# Side-chain substitutions in an antibody Fv directed at a NIL domain

The target was a NIL domain-containing protein from an unclassified Sphingopyxis.

Target (residues unprefixed): MTRQFRIVAYPDPQTLPRIIGVFAQRSLIPATLAARLCDGMVQIEVGFDDLDPATAAIVTAKLHEAVLVASARCDVIENAEDGCGAPATPTAAAA

Starting Fv (heavy H:, light L:, each numbered sequentially): VH: QVQLQQSGAELVRPGTSVKVSCKASGYSFSLFDMEWIKQRPGQGLEWIGVIRPAADTINYNEKFRVKATLTADKSSSTAYMQLSSLTSDDSAVYFCARVGFNYWGQGTLVTVSA VL: DIVMTQAAPSVPVTPGESVSISCRSSKSLEDDDGYTMLFWFLQRPGQSPQVLIYRVSRRASGVPDRFSGSGSGTAFTLRISRVEAEDVGVYYCMQLNKKSGTFGSGTRLEIK

In silico complex, binder last:
């Protein structure tokens, strides 16, 4: 069950540390993490391959409480590739 | 490419209701909250409230909590504001703006006239 | 509720000179984490408002560096250096905290 948090936040040097801290405080390790500054706001996506619904709801509520977070939601993604596509078989380095 | 297109001007009678639309394009509608702002002719701006389409959560300015009803239709990427029990004090231009305020609709003039 | 006051309803300025526009709040705008959600907007005649400054002093994308914001607590200032004709319009401050927002009354910038 893949879950993806989608977060819109105000640009600030503390934006990413504060948001990542919400997950860290619950000992959650993201499978994926992406952020970009777009249209004057920071858009952040944090993915998990296996996260229970109750924890997802708690984290979403905590994200909504952060003053630098303008909006946040968590989507359930079915049939999506996992947050880390099947690892490519390591290719031996060229000689 | 982000665009907020609001519905056209409305001329309405006191005691009736009106519904203003704000159609979004060029971005993921349900990801961004939508703000609504009132501006009476020749006057300043008043914040009406904000709707979070993803969570169906709405925060109103208490002054507008009875007057305004905010809704959103994710399938059409459109936010709506309905004003009820109209009086002359409701005559104004109403704007929608995406959270962060980098993008605004063009405004919808509502005129309440007997 | 927080009241936002812009004491000057208009400010005249000579092109090329600098001007400051003041905004005061009835309560401190600093939140528990030390952040202040104070915005400045410009509304040119016949246009929708546009954001100039967010979080007291950070310029929005595309806003010239001749616009700067400052302040803390209950007193805030927008400074416009080297004023140009395109700067004509009404300037509003706004606080937005925990989904509650209040605009100031606006200050019209007039070119002499």

All structures and binding outcomes were computed predictions, and none was measured experimentally.

## 1. CDR-H3 and CDR-L3

The first design combined H:R98→N, H:G100→N, L:N97→S and L:K99→N. H:R98 had formed a salt bridge with target D39, H:G100 had grazed Y10 and M41, and neither light-chain residue had made stable contact. Compared with the starting Fv, the first incumbent, predicted affinity fell sharply. No reliable binding geometry emerged, leaving the cause unresolved.

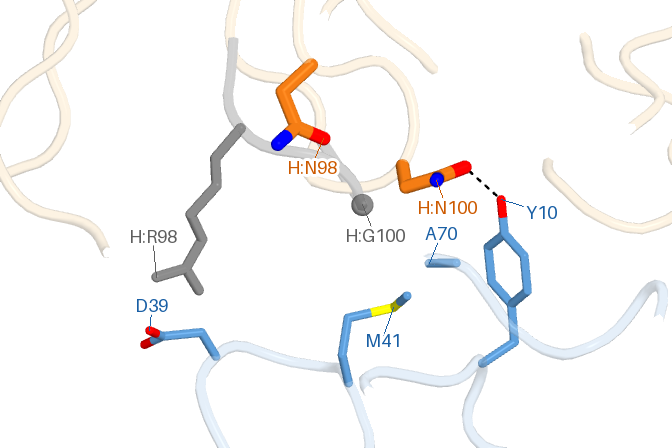
H:G100→N and H:R98→N near Y10, D39, M41 and A70, with old side chains gray, new ones orange and target residues blue. Only one of the repeated predictions is pictured each time, with dashes for its possible hydrogen bonds; the text counts only contacts that most of the models share.

## 2. CDR-H3, CDR-L1 and CDR-L3

H:N102→H, L:D33→E and L:L96→Y altered, respectively, a hydrogen-bond partner of the D39 backbone, a salt-bridge partner of R18 and a marginal Y10 contact. The set was favorable for predicted binding and became the incumbent. The histidine rested against G40 and M41, while the tyrosine remained peripheral. The longer glutamate kept the bridge and also reached the V67 backbone, which may have helped.

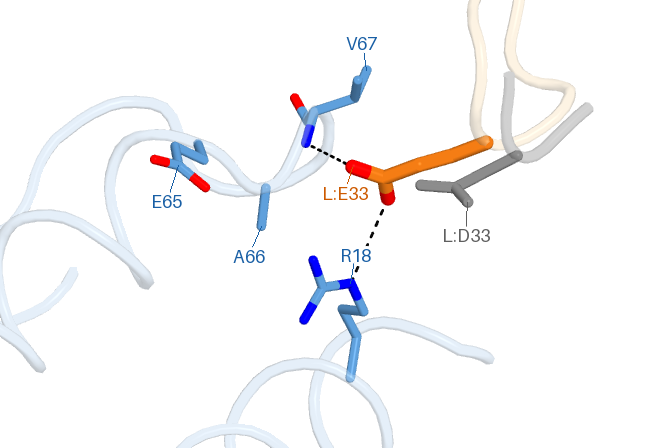
L:D33→E beside R18, E65, A66 and V67.

## 3. CDR-H3

H:G100→A added a methyl group where glycine had skimmed Y10 and M41. With it installed, the binder was predicted to be equivalent, and the incumbent stood. Alanine packed against both residues, but contacts lost at H64, G40 and A70 possibly offset this.

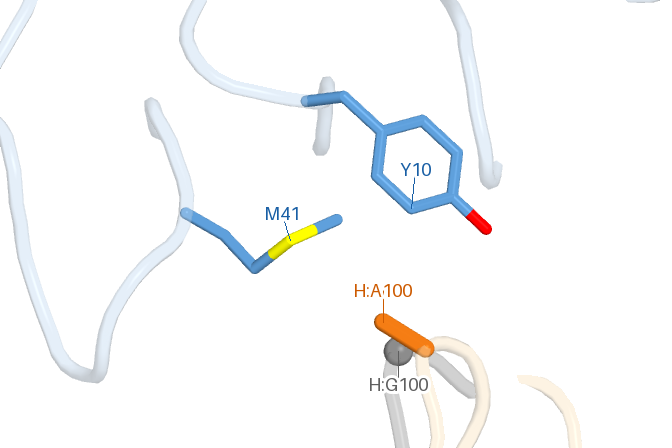
H:G100→A beside Y10 and M41.

## 4. CDR-L1 and CDR-L2

L:Y35→M, L:F39→Y and L:R55→S replaced residues lying against V67 and L68, packing on Y10, and pairing with D12, respectively. Relative to the incumbent, which was retained, modelled affinity was essentially unchanged. Methionine preserved the hydrophobic contacts and tyrosine hydrogen-bonded to Y10, perhaps compensating for lost salt bridges to D12 and D39.

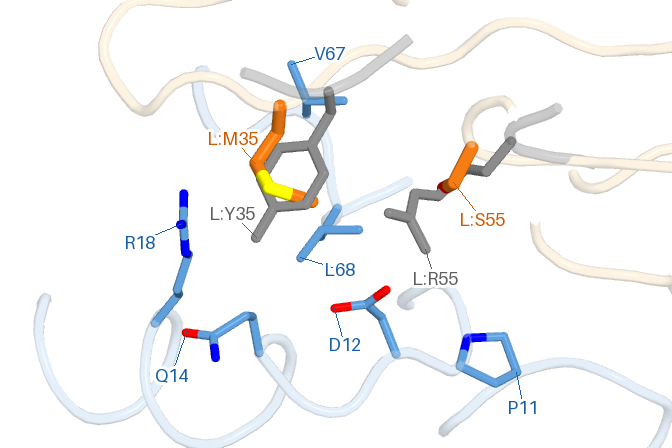
L:Y35→M and L:R55→S near D12, R18, V67 and L68.

## 5. The heavy-chain loops

This design carried H:L31→W, H:A54→Y, H:V99→W and H:H102→T. In CDR-H1, H:L31 had touched R6, V8, S71 and R73; in CDR-H2, H:A54 had met R73; in CDR-H3, H:V99 had contacted A70, and H:H102 both G40 and M41. The combination was strongly unfavorable for predicted binding and was discarded. No dependable complex was obtained; three added aromatics may have crowded the target's strands.

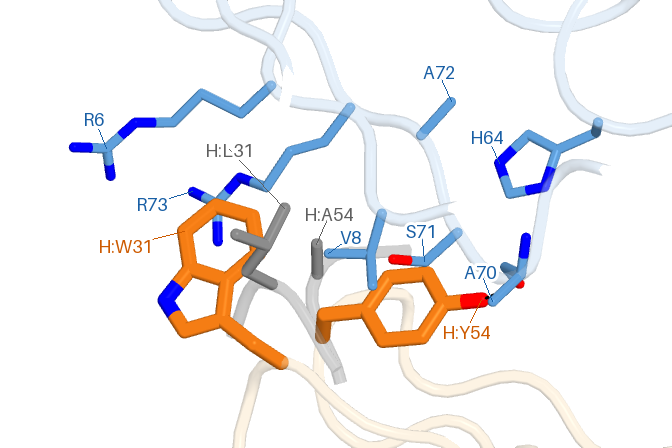
H:L31→W and H:A54→Y near R6, V8, S71 and R73.

## 6. CDR-H1, light framework and CDR-L3

H:F32→Y was combined with L:Y54→V and the reversion L:Y96→L. H:F32 had packed against V8 and Q43, framework L:Y54 had engaged Y10 and P11, and L:Y96 had only brushed Y10. The resulting binder was predicted to be superior and became the incumbent. H:Y32 added M41 packing and a hydrogen bond to Q43, plausibly outweighing the P11 contacts that valine surrendered.

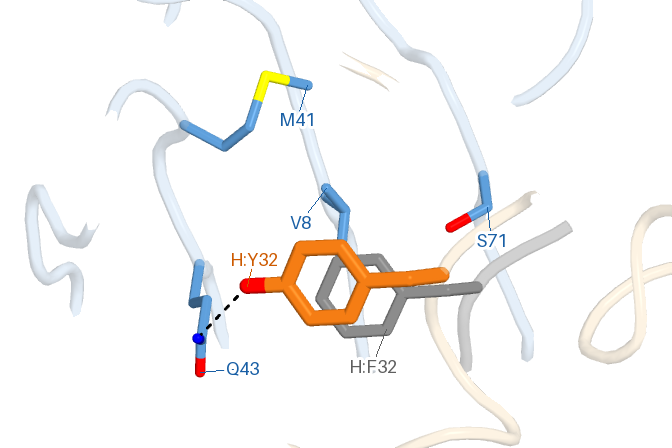
H:F32→Y beside V8, M41, Q43 and S71.

## 7. CDR-H1, CDR-L1 and light framework

H:S28→D accompanied L:M37→L, L:F39→L and L:V54→L. The serine had hydrogen-bonded to R6; all three light-chain residues had bordered Y10, with L:M37 also reaching V67. The design showed a large predicted loss of affinity, leaving the incumbent in place. Aspartate formed a salt bridge with R6, but L:L37 lost V67 and the other leucines missed Y10, suggesting that this hydrophobic patch was poorly covered.

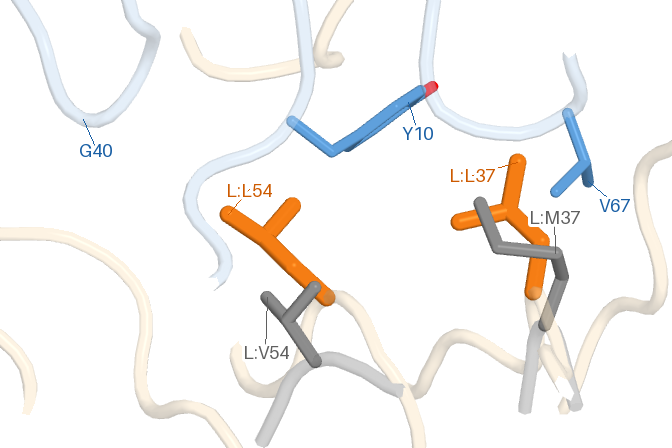
L:M37→L and L:V54→L near Y10, G40 and V67.

## 8. CDR-H3 and CDR-L1

The substitutions were H:H102→N, L:Y35→I and L:T36→A. H:H102 had grazed D39, L:Y35 had hydrogen-bonded to D12 while contacting R18, V67 and L68, and L:T36 had lacked a steady partner. Together they were unfavorable for modelled binding and were dropped. Asparagine regained the D39 backbone, and isoleucine kept the packing but lacked a hydroxyl for D12, one possible cost.

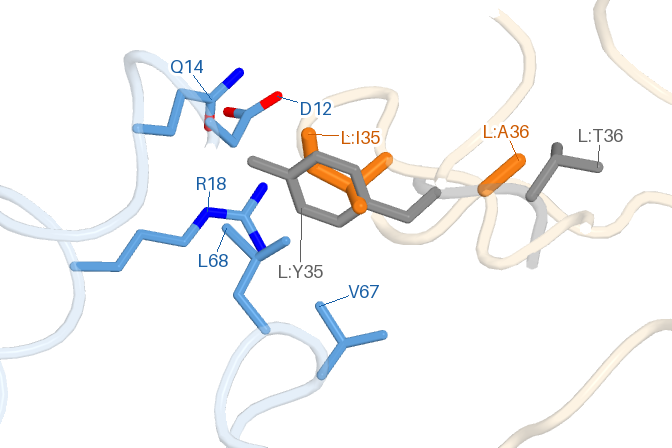
L:Y35→I and L:T36→A near D12, R18, V67 and L68.

## 9. An aromatic at heavy position 33

H:D33→F replaced a CDR-H1 aspartate at the fringe of A70 and S71. With phenylalanine installed, the binder was predicted to be far inferior, and the incumbent remained. The ring packed against both residues while H:A54 lost R73, so its bulk may have disturbed the neighboring fit.

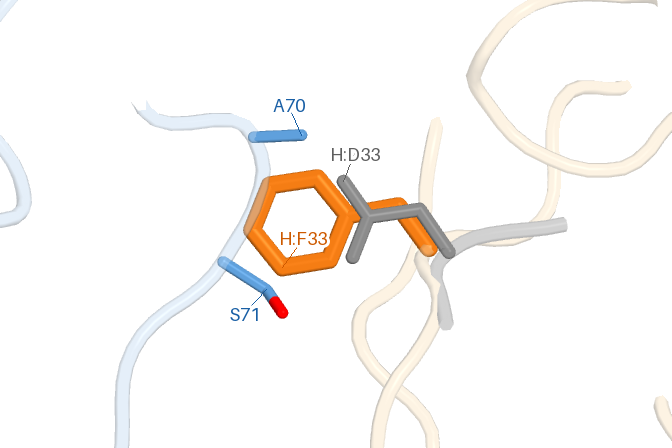
H:D33→F beside A70 and S71.

## 10. An amide at heavy position 33

H:D33→N exchanged the same loosely contacting aspartate for its neutral counterpart. Compared with the incumbent, this design gained predicted affinity and succeeded it. Asparagine hydrogen-bonded to the A70 backbone, probably because its amide could act as a donor, unlike a carboxylate, without adding bulk.

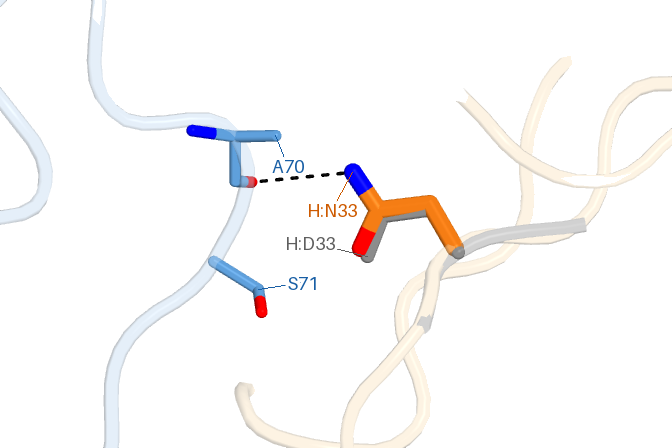
H:D33→N beside A70 and S71.

## 11. CDR-H3, CDR-L2 and CDR-L3

H:R98→K, L:R58→W and L:K98→G were introduced together. The arginines had made only glancing contacts, near D39 and P11 respectively, whereas L:K98 had hydrogen-bonded to the backbones of H64, A66 and V69. The set was highly unfavorable for computed binding and was rejected. Although H:K98 paired with D39 and tryptophan met P13, glycine abandoned the backbone network, the likeliest cause.

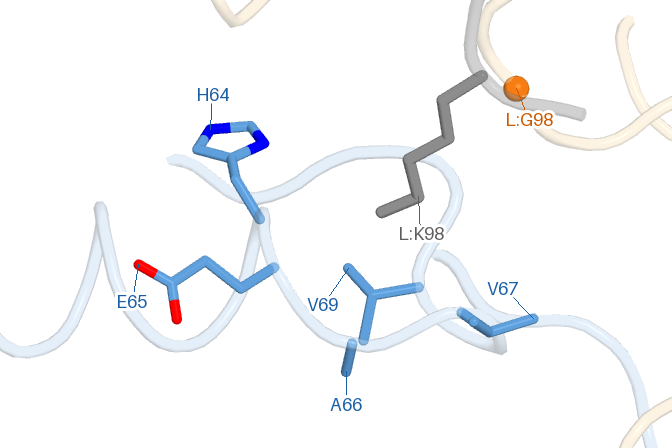
L:K98→G near H64, A66, V67 and V69.

## 12. CDR-H1, CDR-H2, CDR-L1 and light framework

This design joined H:S28→D, H:P53→L, L:T36→A and the reversion L:V54→Y. H:S28 had lain loosely near R6 and R73, L:V54 had packed against Y10, and the other two had made no lasting contact. The binder was predicted to be superior and became the incumbent. Aspartate bridged both arginines, and tyrosine recovered its packing and backbone hydrogen bond at P11. Either could have contributed; the other two positions stayed out of contact.

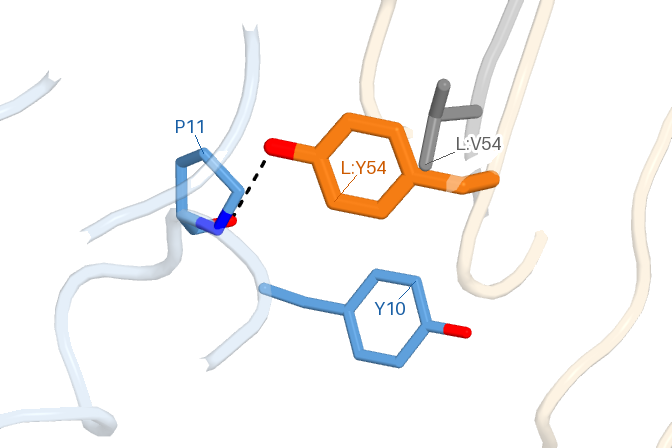
L:V54→Y beside Y10 and P11.

## 13. CDR-H1 and CDR-L1

H:N33→W, L:Y35→L and L:M37→G replaced, respectively, the A70 backbone partner, a contact with Q14 and V67, and a contact with Y10 and V67. Predicted affinity dropped far below that of the incumbent, which was kept. Leucine still reached V67, but tryptophan traded the hydrogen bond for bulky packing and glycine touched nothing; both were plausible liabilities.

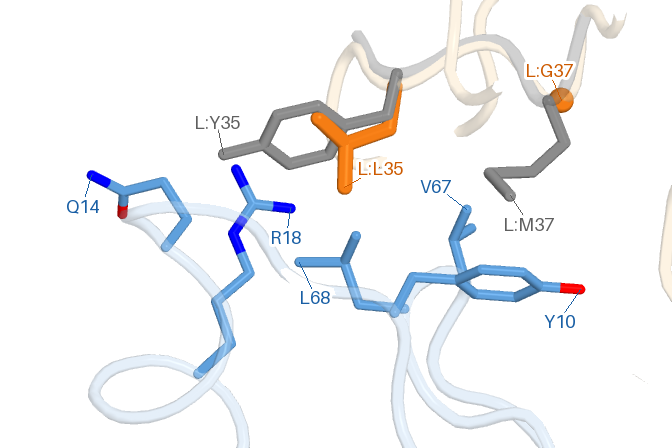
L:Y35→L and L:M37→G near Y10, Q14, V67 and L68.

## 14. CDR-H1, CDR-H3 and CDR-L1

The design comprised H:D28→P, H:Y103→K and L:E33→P. H:D28 had bridged R6 and R73, H:Y103 had rested on D39, and L:E33 had paired with R18. The combination was neutral for predicted binding and was not adopted. The prolines forfeited those salt bridges, while lysine formed one with D39; these contacts did not readily explain the tie.

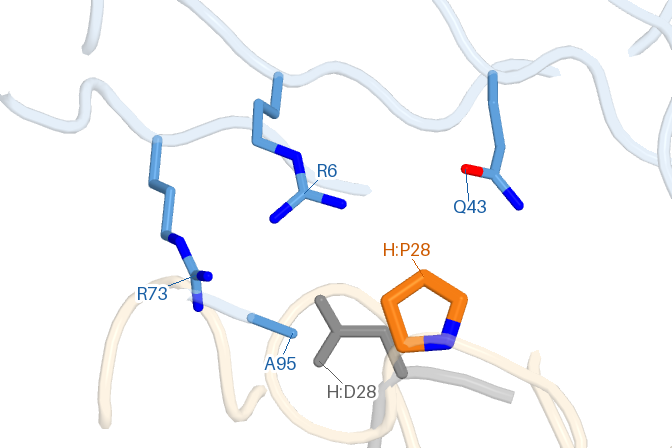
H:D28→P near R6, Q43 and R73.

## 15. CDR-H1, CDR-H3 and CDR-L1

H:L31→W, H:Y32→F, H:H102→D and L:F39→L were combined. H:L31 had contacted R6, V8 and S71; H:Y32, V8, M41 and Q43; H:H102, G40; and L:F39, Y10. With these installed, the binder was predicted to be much inferior and was set aside. The Fv shifted on the target, tryptophan extended to E45, hydrogen bonds to S71 and Q43 vanished, and the aspartate and leucine lost contact. Added bulk may have driven the displacement.

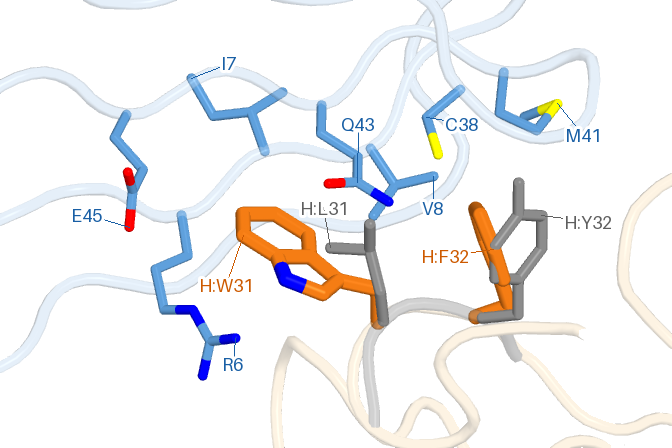
H:L31→W and H:Y32→F near R6, V8, Q43 and E45, with the old binder superimposed on the new pose.

## Final design and the target's preferences

Design 12 was the best overall, with a confidently modelled interface and far better predicted binding than the starting Fv.

Final Fv: VH: QVQLQQSGAELVRPGTSVKVSCKASGYDFSLYNMEWIKQRPGQGLEWIGVIRLAADTINYNEKFRVKATLTADKSSSTAYMQLSSLTSDDSAVYFCARVGFHYWGQGTLVTVSA VL: DIVMTQAAPSVPVTPGESVSISCRSSKSLEDDEGYAMLFWFLQRPGQSPQVLIYRVSRRASGVPDRFSGSGSGTAFTLRISRVEAEDVGVYYCMQLNKKSGTFGSGTRLEIK

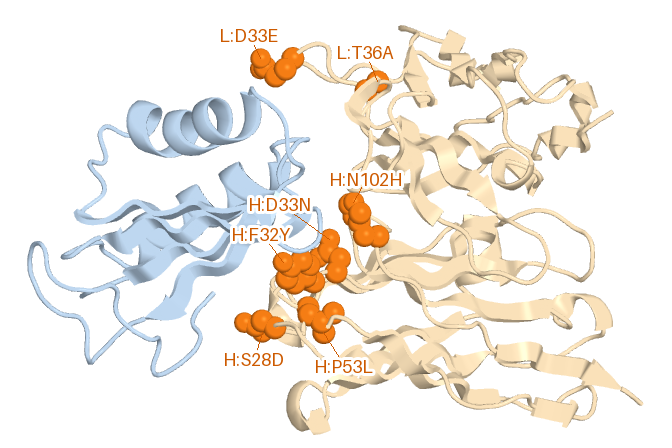
The final complex, with the target pale blue, the binder pale orange and side chains differing from the start as orange spheres.

Against the target's strands, the predictions favored leucine at H:31 for R6 and V8, tyrosine at H:32 for V8, M41 and Q43, and a compact hydrogen-bond donor at H:33 for the A70 backbone. Around Y10, P11 and V67, they favored substantial hydrophobic side chains, as supplied by L:Y35, L:M37, L:F39 and L:Y54. L:K98 engaged the H64–V69 backbone, while H:R98 and H:Y103 met D39. Complementary charges at H:D28, L:E33 and L:R55 suited the target's arginines and D12, but appeared replaceable.

The clearest feature to avoid was an aromatic at H:33, the only position where single substitutions changed predicted binding. Evidence from combined substitutions also argued, less firmly, against tryptophan at H:31, leucine at L:39, and replacing H:R98, L:M37 or L:K98.